Fitting an Antibody Fv to the Flavoprotein NrdI

A phenylalanine at the end of a helix marked the binding site on NrdI, a class Ib ribonucleoside-diphosphate reductase assembly flavoprotein from Lactobacillales. The binder was an antibody Fv, its VH and VL chains each numbered sequentially. All structures and binding outcomes here were computer predictions, not measurements.

Target sequence: MTTINVLYISIEGNTRSFLKRLQTYANQMNSINPANPTINLKEITAQTIPAHEEEPFFAFVPTYLDGGDGFTSGYTEMMTNPLGEYIAEGKNADNLIGVVGSGNKNFNEQYCLTARMYAKAFDAPFVADYELRGTNEDLEVVYRRLKDVAEKQG

Starting design: VH: EVQLVQSGAEVKKPGESLKISCKGSGYTFTNHWIGWVRQMPGKGLEWMGVINPDNSDTRYSPSFQGQVTISADKSISTAYLQWSSLKASDTAMYYCARGQNKSEHKLNDFGMEVWGKGTTVTVSS VL: QSVLTQPPSASGTPGQRVTISCSGSSSNFGFAPFYWYQQLPGTAPKLFIYRNNNRPSGVPDRFSGSKSGTSASLAISGLRSEDEADYYCAAKDLRLDAWVFGTGTKVTVL

Modelled complex:
Amino acid sequence: MTTINVLYISIEGNTRSFLKRLQTYANQMNSINPANPTINLKEITAQTIPAHEEEPFFAFVPTYLDGGDGFTSGYTEMMTNPLGEYIAEGKNADNLIGVVGSGNKNFNEQYCLTARMYAKAFDAPFVADYELRGTNEDLEVVYRRLKDVAEKQG
Amino acid sequence: EVQLVQSGAEVKKPGESLKISCKGSGYTFTNHWIGWVRQMPGKGLEWMGVINPDNSDTRYSPSFQGQVTISADKSISTAYLQWSSLKASDTAMYYCARGQNKSEHKLNDFGMEVWGKGTTVTVSS
Amino acid sequence: QSVLTQPPSASGTPGQRVTISCSGSSSNFGFAPFYWYQQLPGTAPKLFIYRNNNRPSGVPDRFSGSKSGTSASLAISGLRSEDEADYYCAAKDLRLDAWVFGTGTKVTVL
């Protein structure tokens, strides 16, 4: 796979910020060795009409409960539903090869709760995680995880 | 032809054990989840649980957790539903059903396209 | 104990359109895909709609499904006497990781 496809939803901008930086990191890795894939990003919003996804993709899912500041736990998760509905449309879930979570570890067992729900619901692996906007070390770790999973898809 | 063949009707007394069966044919048995559904007389459908026959990963509805045992023997393409001690309230029709192909579908869902004809279980004093 | 609520009955005359609703808690069913089953008297259920709006082979195109949020709908256009049956929606409760059937709707053809 020469391009990693990523679908995501961003509530407070943290996911978008991380993914833009991850895409830049992927371009640098591709410049060093063309066997290192680039990343294609597709943001899903409440206005997005689901389309058919023909290629394997990852989903980046932040945890936002009760419509709060994105760090509150113990509340009803509804903010990411447009992404879940997109993945559930038609046969799109057949191409979901991994879920990446983000959250705030201060919420303990509720850390990345939404992403874990996605992984369970779509029977897809939970492949990586990071806190909030993510560190530069997170970019390297997440990129390697995506690359490893994508290579196993053949 | 893809079929799920269920064992025959059962008449039992409270406290007795029971194991009913569901044999799949015409397809690769280990490629699909098998689920069990209860329907009490005059009532709606109730999901009891599901099993992956390849690795015995078994998932129960909370209402049935600890009340029944779901198992499978993949060497004979057969799933089972078992009670250790029947109650009168277990009187019902029990269906087995086959989910969609696991190798083509990553979502563990309710798409049960093939159903057995059901096994009637009657439990009376 | 999550519930998918359906009206207990619906009716129409031959040729009419009948719509059956199915609703559940957004916290439990969120983006969960919805399924519909027909059960003719004395028979096993039969899958009529999967993943919100898809029909298996052999299901007439007068049956259609849709979903808006955690509310799903089954529509039967051009109602026929053979459509008289019980209809159940189903979806996965995402919090409990458990499948749930709706309460059921008896469709009567007048």
């Amino acid at each position: 796979m020469t391009t990693i496809n990523v679908l995501y939803i961003s509530i407070e901008g943290n996911t978008r910020s991380f993914l833009k930086r991850l895409q830049t990191y992927a371009n640098q890795m591709n410049s060093i060795n063309p066997a290192n894939p680039t990343i294609n990003l597709k943001e899903i919003t409440a206005q997005t009409i689901p389309a058919h996804e023909e290629e394997p993709f990852f989903a980046f899912v932040p945890t936002y409960l009760d419509g709060g500041d994105g760090f509150t736990s113990g509340y009803t998760e509804m903010m990411t539903n447009p992404l879940g509905e997109y993945i559930a449309e038609g046969k799109n879930a057949d191409n979901l090869i991994g879920v990446v979570g983000s959250g705030n570890k201060n919420f303990n067992e509720q850390y990345c709760l939404t992403a874990r729900m996605y992984a369970k619901a779509f029977d897809a692996p939970f492949v990586a995680d990071y806190e909030l906007r993510g560190t530069n070390e997170d970019l390297e770790v997440v990129y390697r995880r995506l690359k490893d999973v994508a290579e196993k898809q053949g | 032809e893809v079929q799920l063949v269920q064992s025959g009707a059962e008449v039992k007394k409270p406290g007795e054990s029971l194991k009913i069966s569901c044999k799949g044919s015409g397809y690769t048995f280990t490629n699909h989840w098998i689920g069990w559904v209860r329907q009490m007389p005059g009532k709606g459908l109730e999901w009891m649980g599901v099993i992956n026959p390849d690795n015995s990963d078994t998932r129960y509805s909370p209402s049935f957790q600890g009340q029944v045992t779901i198992s499978a023997d993949k060497s004979i393409s057969t799933a089972y539903l078992q009670w250790s001690s029947l109650k009168a309230s277990d009187t019902a029709m029990y269906y087995c059903a086959r989910g969609q192909n696991k190798s083509e579908h990553k979502l563990n869902d309710f798409g049960m396209e093939v159903w057995g004809k059901g096994t009637t279980v009657t439990v009376s004093s | 104990q999550s519930v998918l609520t359906q009206p207990p009955s619906a009716s129409g005359t031959p040729g009419q359109r009948v719509t059956i609703s199915c609703s559940g808690s957004s916290s439990n069913f969120g983006f969960a895909p919805f399924y519909w089953y027909q059960q003719l008297p004395g028979t096993a259920p039969k899958l009529f709609i999967y993943r919100n709006n898809n029909r298996p082979s052999g299901v007439p195109d007068r049956f259609s499904g849709s979903k808006s949020g955690t509310s799903a709908s089954l529509a039967i256009s051009g109602l026929r006497s053979e459509d008289e049956a019980d209809y159940y929606c189903a979806a996965k409760d995402l919090r409990l990781d458990a499948w749930v059937f709706g309460t059921g709707t008896k469709v009567t053809v007048l």

Residues marked VH or VL belong to the binder, and all others to the target. Initially, VH Leu107 in CDR-H3 and VL Phe31 in CDR-L1 both rested against that phenylalanine, Phe122. VH Lys106 hydrogen-bonded to the backbone of Leu96, and VL Asp97 formed a salt bridge with Lys120. Each mutant was made from, and compared with, the best design so far, called the template.

The first mutant combined VH H105G with VL G30N/R95I. VH His105 had grazed Asp94, VL Gly30 had grazed Asn81, and VL Arg95 in CDR-L3 had no lasting contact. In the model, these mutations appeared to leave the binder better at binding, and it became the template. The pose shifted: VL Asn30 hydrogen-bonded to Asn81, and VL Ile95 packed against Lys120 and Ala121. VH Lys106 reached the backbone of Ala93, VH Leu107 gained Ala88 and VL Leu94 gained Ala121, while a few light-chain contacts lapsed. Isoleucine plausibly suited the methyl of Ala121 and the hydrocarbon stem of Lys120 better than a positive arginine, although no single mutation could be credited.

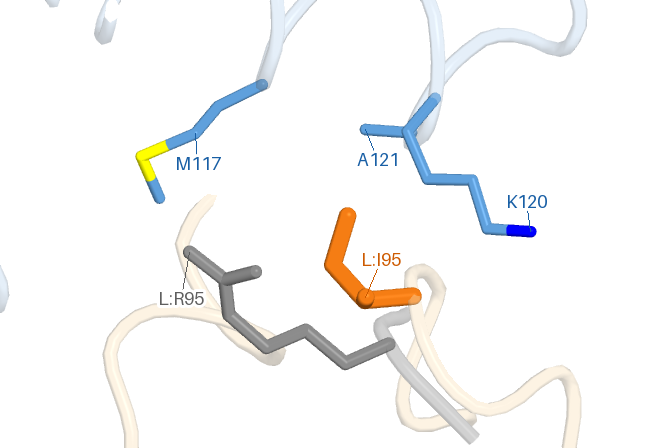
VL R95I near Met117, Lys120 and Ala121, with the old binder overlaid on the new pose, the old side chain gray, the new one orange and target residues blue. Each close-up shows one of several predicted models, with close polar atoms joined by dashes; the text follows the consensus of the predictions, so the two can differ.

VL S27T/F31T altered CDR-L1, where VL Ser27 had brushed Tyr75 and Met117, and VL Phe31 had lain against Asn81, Gly84, Tyr118 and Phe122. The binder was predicted to hold on far more loosely than the template, and could not be placed reliably. A small threonine probably could not cover the surface that the ring had occupied.

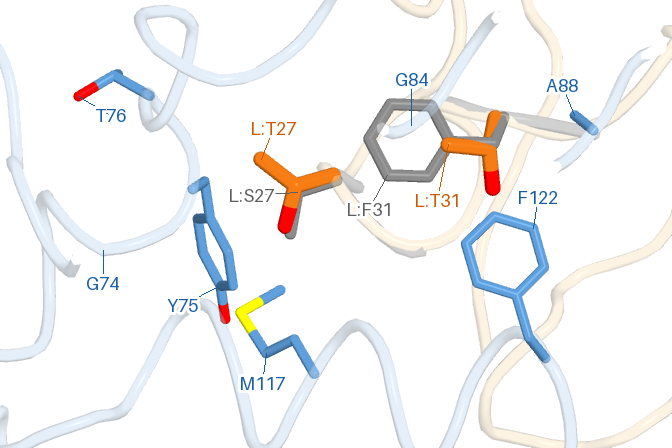
VL S27T/F31T overlaid on the template's pose, near Tyr75, Gly84, Met117 and Phe122.

VH D109R and VL W99Y changed residues in CDR-H3 and CDR-L3 that had made no persistent contact. The mutant formed a stronger computed interaction than the template and replaced it. Neither new side chain engaged the target, so the contacts did not explain the gain.

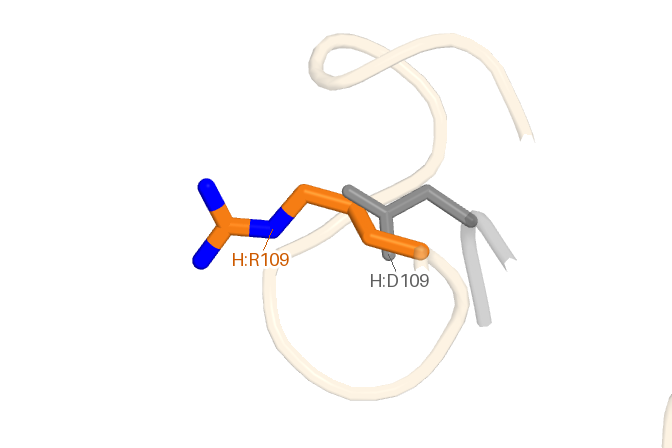
VH D109R, with no target residue near enough to draw.

Next came VH G105T with VL I95R/A98V. VH Gly105 had skimmed Lys91 and Asp94, VL Ile95 had packed on Lys120 and Ala121, and VL Ala98 had no steady partner. These mutations left the binder much worse at binding in the model, with no dependable pose. Arginine may have traded nonpolar packing for repulsion from Lys120, and a branched threonine may have restricted CDR-H3.

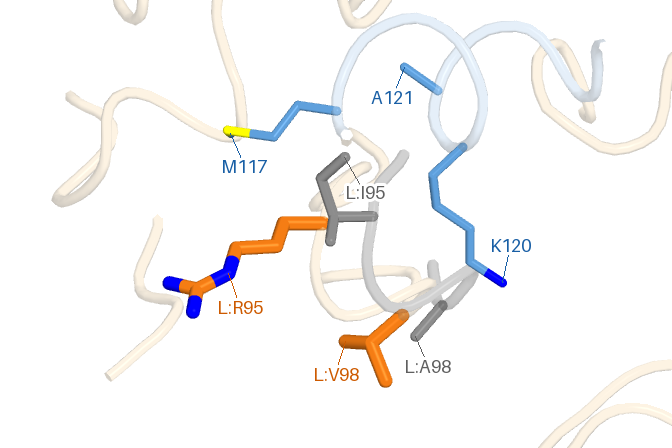
VL I95R/A98V overlaid on the template's pose, near Met117, Lys120 and Ala121.

Another mutant joined VH W33Y/G105S to VL I95R, changing the same glycine and isoleucine along with VH Trp33, a CDR-H1 residue without steady contact. Its predicted hold was far looser than the template's, and its position was uncertain. The shared loss of VH Gly105 and VL Ile95 suggested that at least one of them mattered.

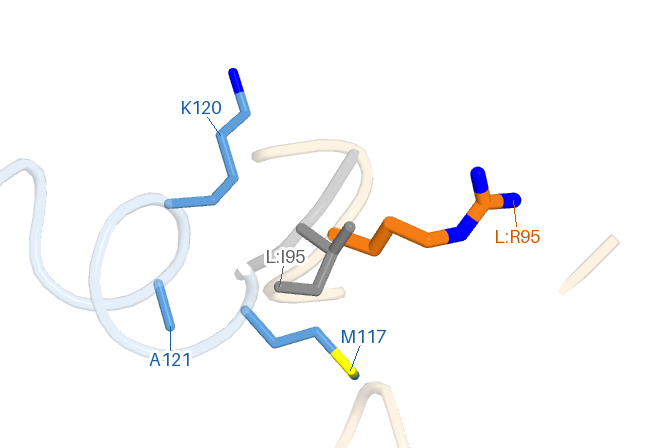
VL I95R overlaid on the template's pose, beside Met117, Lys120 and Ala121.

VH K106M/L107F changed the middle of CDR-H3. VH Lys106 had hydrogen-bonded to the backbones of Ala93, Phe122 and Asp123, while its own backbone bonded to Asp94. VH Leu107 had packed against Ala88, Ala93 and Phe122. The modelled interaction was weaker than the template's, which was retained. VH Met106 kept the bond to Asp94 and packed on Ala93 and Phe122, but lacked an amino group to donate to backbone carbonyls. VH Phe107 kept only Phe122, perhaps because a flat ring fitted poorly beside the alanines. Either loss could have contributed.

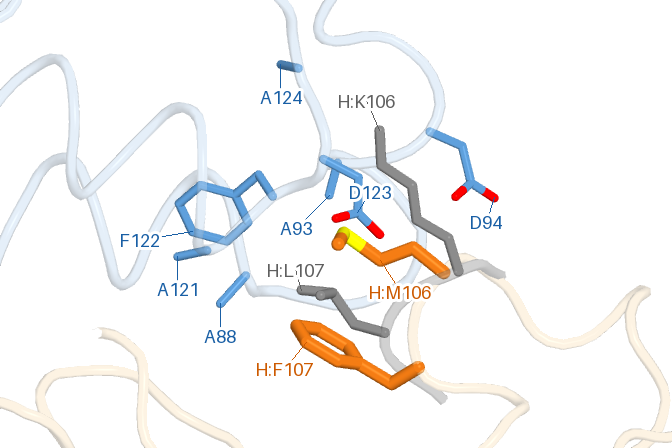
VH K106M/L107F among Ala88, Ala93, Asp94, Phe122 and Asp123.

VH W33Y and VL A98V were then paired, both at positions without stable contact. The binder appeared better at binding in the model and became the template. The new residues also stayed clear of the target, leaving the gain unexplained. Their tolerance here strengthened the inference that the earlier mutants carrying them had suffered from changes at VH 105 or VL 95.

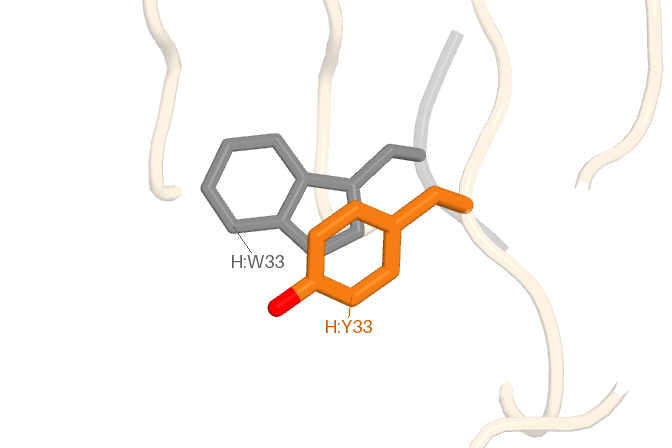
VH W33Y, with no target residue within drawing range.

VH K106E with VL F31L replaced the backbone-bonding lysine and the ring that lay across Asn81, Gly84, Glu85, Tyr118 and Phe122. The binder was expected to hold on much more loosely than the template, and no trustworthy pose emerged. Glutamate could not donate hydrogen bonds to carbonyls and would bring negative charge near Asp94 and Asp123. Leucine, although hydrophobic, offered no broad aromatic face. The two effects could not be separated.

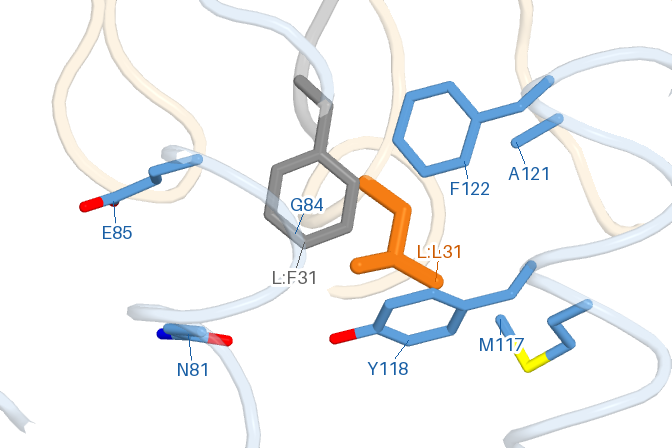
VL F31L near Asn81, Gly84, Glu85, Tyr118 and Phe122.

In the mutant carrying VH G105S and VL N30S/L94F, the original VH Gly105 had skimmed Lys91 and Asp94, VL Asn30 had only just reached Asn81, and VL Leu94 had packed on Ala121. The computed interaction was far weaker than the template's, with no secure placement. Phenylalanine may have crowded Ala121, or either serine may have disturbed its loop.

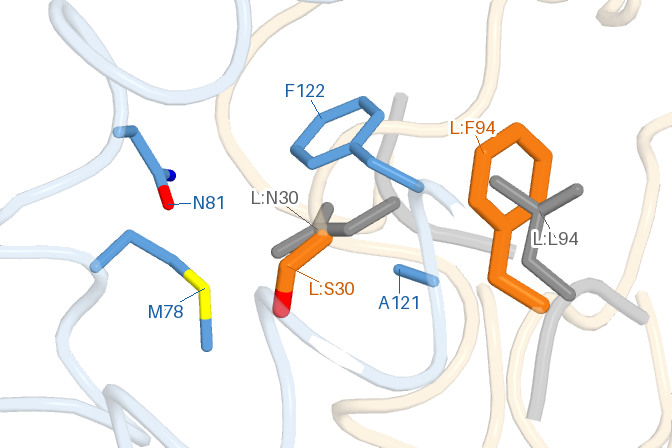
VL N30S/L94F near Met78, Asn81, Ala121 and Phe122.

VH G105H with VL F31Q restored the starting histidine beside Lys91 and Asp94 and removed the ring from Gly84, Tyr118 and Phe122. In the model, this left the binder much worse at binding, and its pose was unresolved. A flexible, polar glutamine was probably a poor substitute on that aromatic patch, though the histidine may have shared the blame.

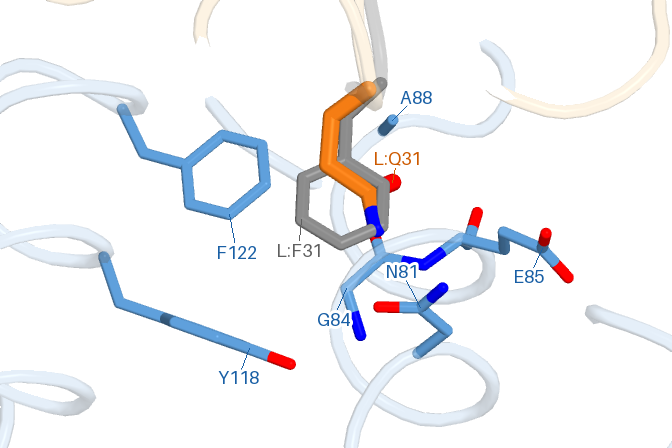
VL F31Q overlaid on the template's pose, near Gly84, Tyr118 and Phe122.

VH Q100E/F110Y changed CDR-H3 residues that had no lasting contact with the target. The mutant was predicted to hold on more tightly than the template and took its place. Neither replacement gained a contact, so any effect, perhaps on loop shape, was presumably indirect.

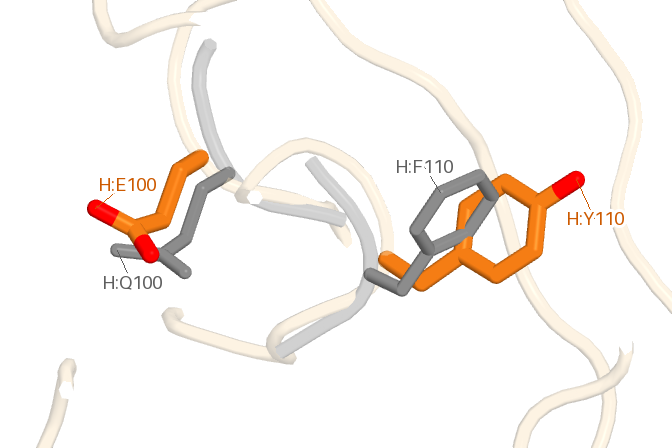
VH Q100E/F110Y, with no target residue close enough to show.

VH G105H/K106F replaced the glycine bordering Lys91 and Asp94 and the lysine bonded to the backbones of Ala93, Phe122 and Asp123. The modelled interaction was far weaker than the template's, and no convincing pose was found. Like methionine and glutamate, phenylalanine could not supply the lysine's side-chain hydrogen bonds, and adjacent bulky rings may also have crowded the loop.

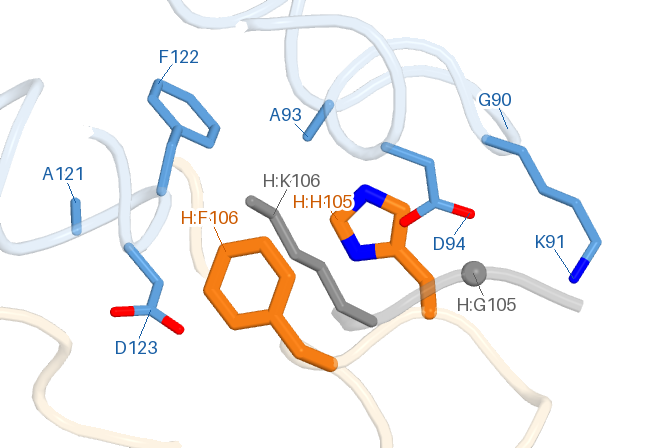
VH G105H/K106F near Lys91, Ala93, Asp94, Phe122 and Asp123.

VH S103T with VL F31E changed a serine that had grazed Lys91 and, again, the ring packed against Gly84, Glu85, Tyr118 and Phe122. The binder appeared far worse at binding in the model, which could not position it with confidence. The glutamate was the likelier cause, since it would put a charge on a largely nonpolar patch and close to Glu85.

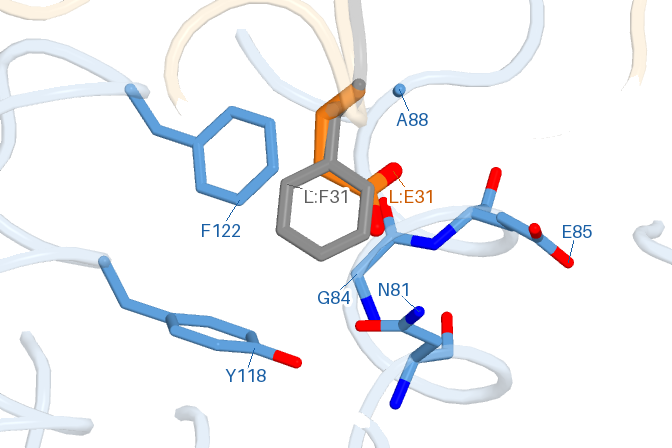
VL F31E overlaid on the template's pose, near Gly84, Glu85, Tyr118 and Phe122.

VH S103K was combined with VL N30G/I95F. VH Ser103 had brushed Lys91, VL Asn30 had hydrogen-bonded to Asn81, and VL Ile95 had packed on Met117, Lys120 and Ala121. The predicted hold was much looser than the template's. VH Lys103 still only brushed Lys91, and VL Gly30 lost the hydrogen bond. VL Phe95 packed on Leu113 instead, with a backbone bond to Lys120. Elsewhere, VH Arg59 approached the like-charged Lys120, and VH Lys106 lost its bonds to Ala93 and Asp94. The larger ring may have displaced the binder, at a cost that new packing on Asp123 and Ala121 did not repay.

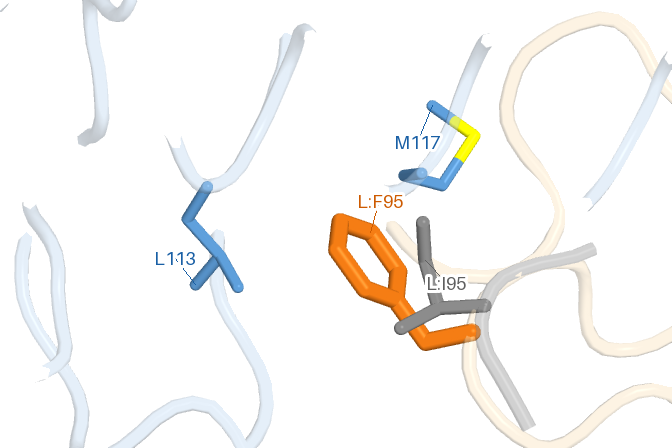
VL I95F near Leu113 and Met117, with the old binder overlaid on the new pose.

The best design overall therefore carried VH W33Y/Q100E/H105G/D109R/F110Y and VL G30N/R95I/A98V/W99Y. It was predicted to bind far better than the starting design, with a confidently modelled interface.

Final design: VH: EVQLVQSGAEVKKPGESLKISCKGSGYTFTNHYIGWVRQMPGKGLEWMGVINPDNSDTRYSPSFQGQVTISADKSISTAYLQWSSLKASDTAMYYCARGENKSEGKLNRYGMEVWGKGTTVTVSS VL: QSVLTQPPSASGTPGQRVTISCSGSSSNFNFAPFYWYQQLPGTAPKLFIYRNNNRPSGVPDRFSGSKSGTSASLAISGLRSEDEADYYCAAKDLILDVYVFGTGTKVTVL

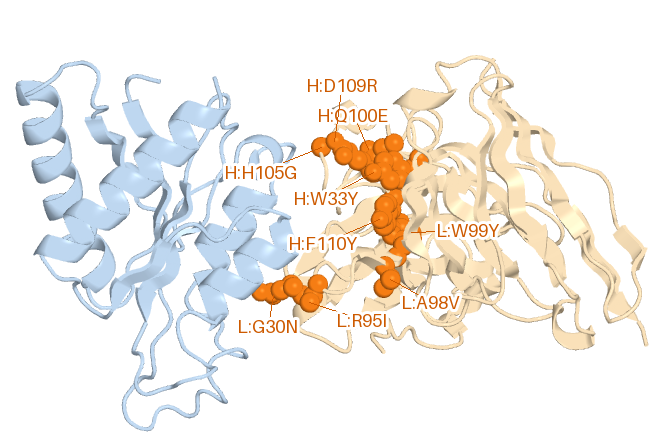
The final complex, with the target pale blue, the binder pale orange and side chains that differ from the start as orange spheres.

Taken together, the predictions favored nonpolar packing around Phe122, edged with hydrogen bonds. They favored phenylalanine at VL 31 over Gly84, Tyr118 and Phe122, leucine at VH 107 against Ala88, Ala93 and Phe122, and leucine at VL 94 and isoleucine at VL 95 around Ala121. Polar anchoring came from VH Lys106 to the backbones of Ala93, Phe122 and Asp123, VH Asn108 to the backbone of Gly90, and VL Asn30 to Asn81. Glycine was preferred at VH 105.

The predictions disfavored smaller, polar or charged replacements at VL 31, loss of the amino group at VH 106, arginine at VL 95, and phenylalanine in place of the aliphatic contact residues. Because mutations always came in groups, each of these preferences remained an inference.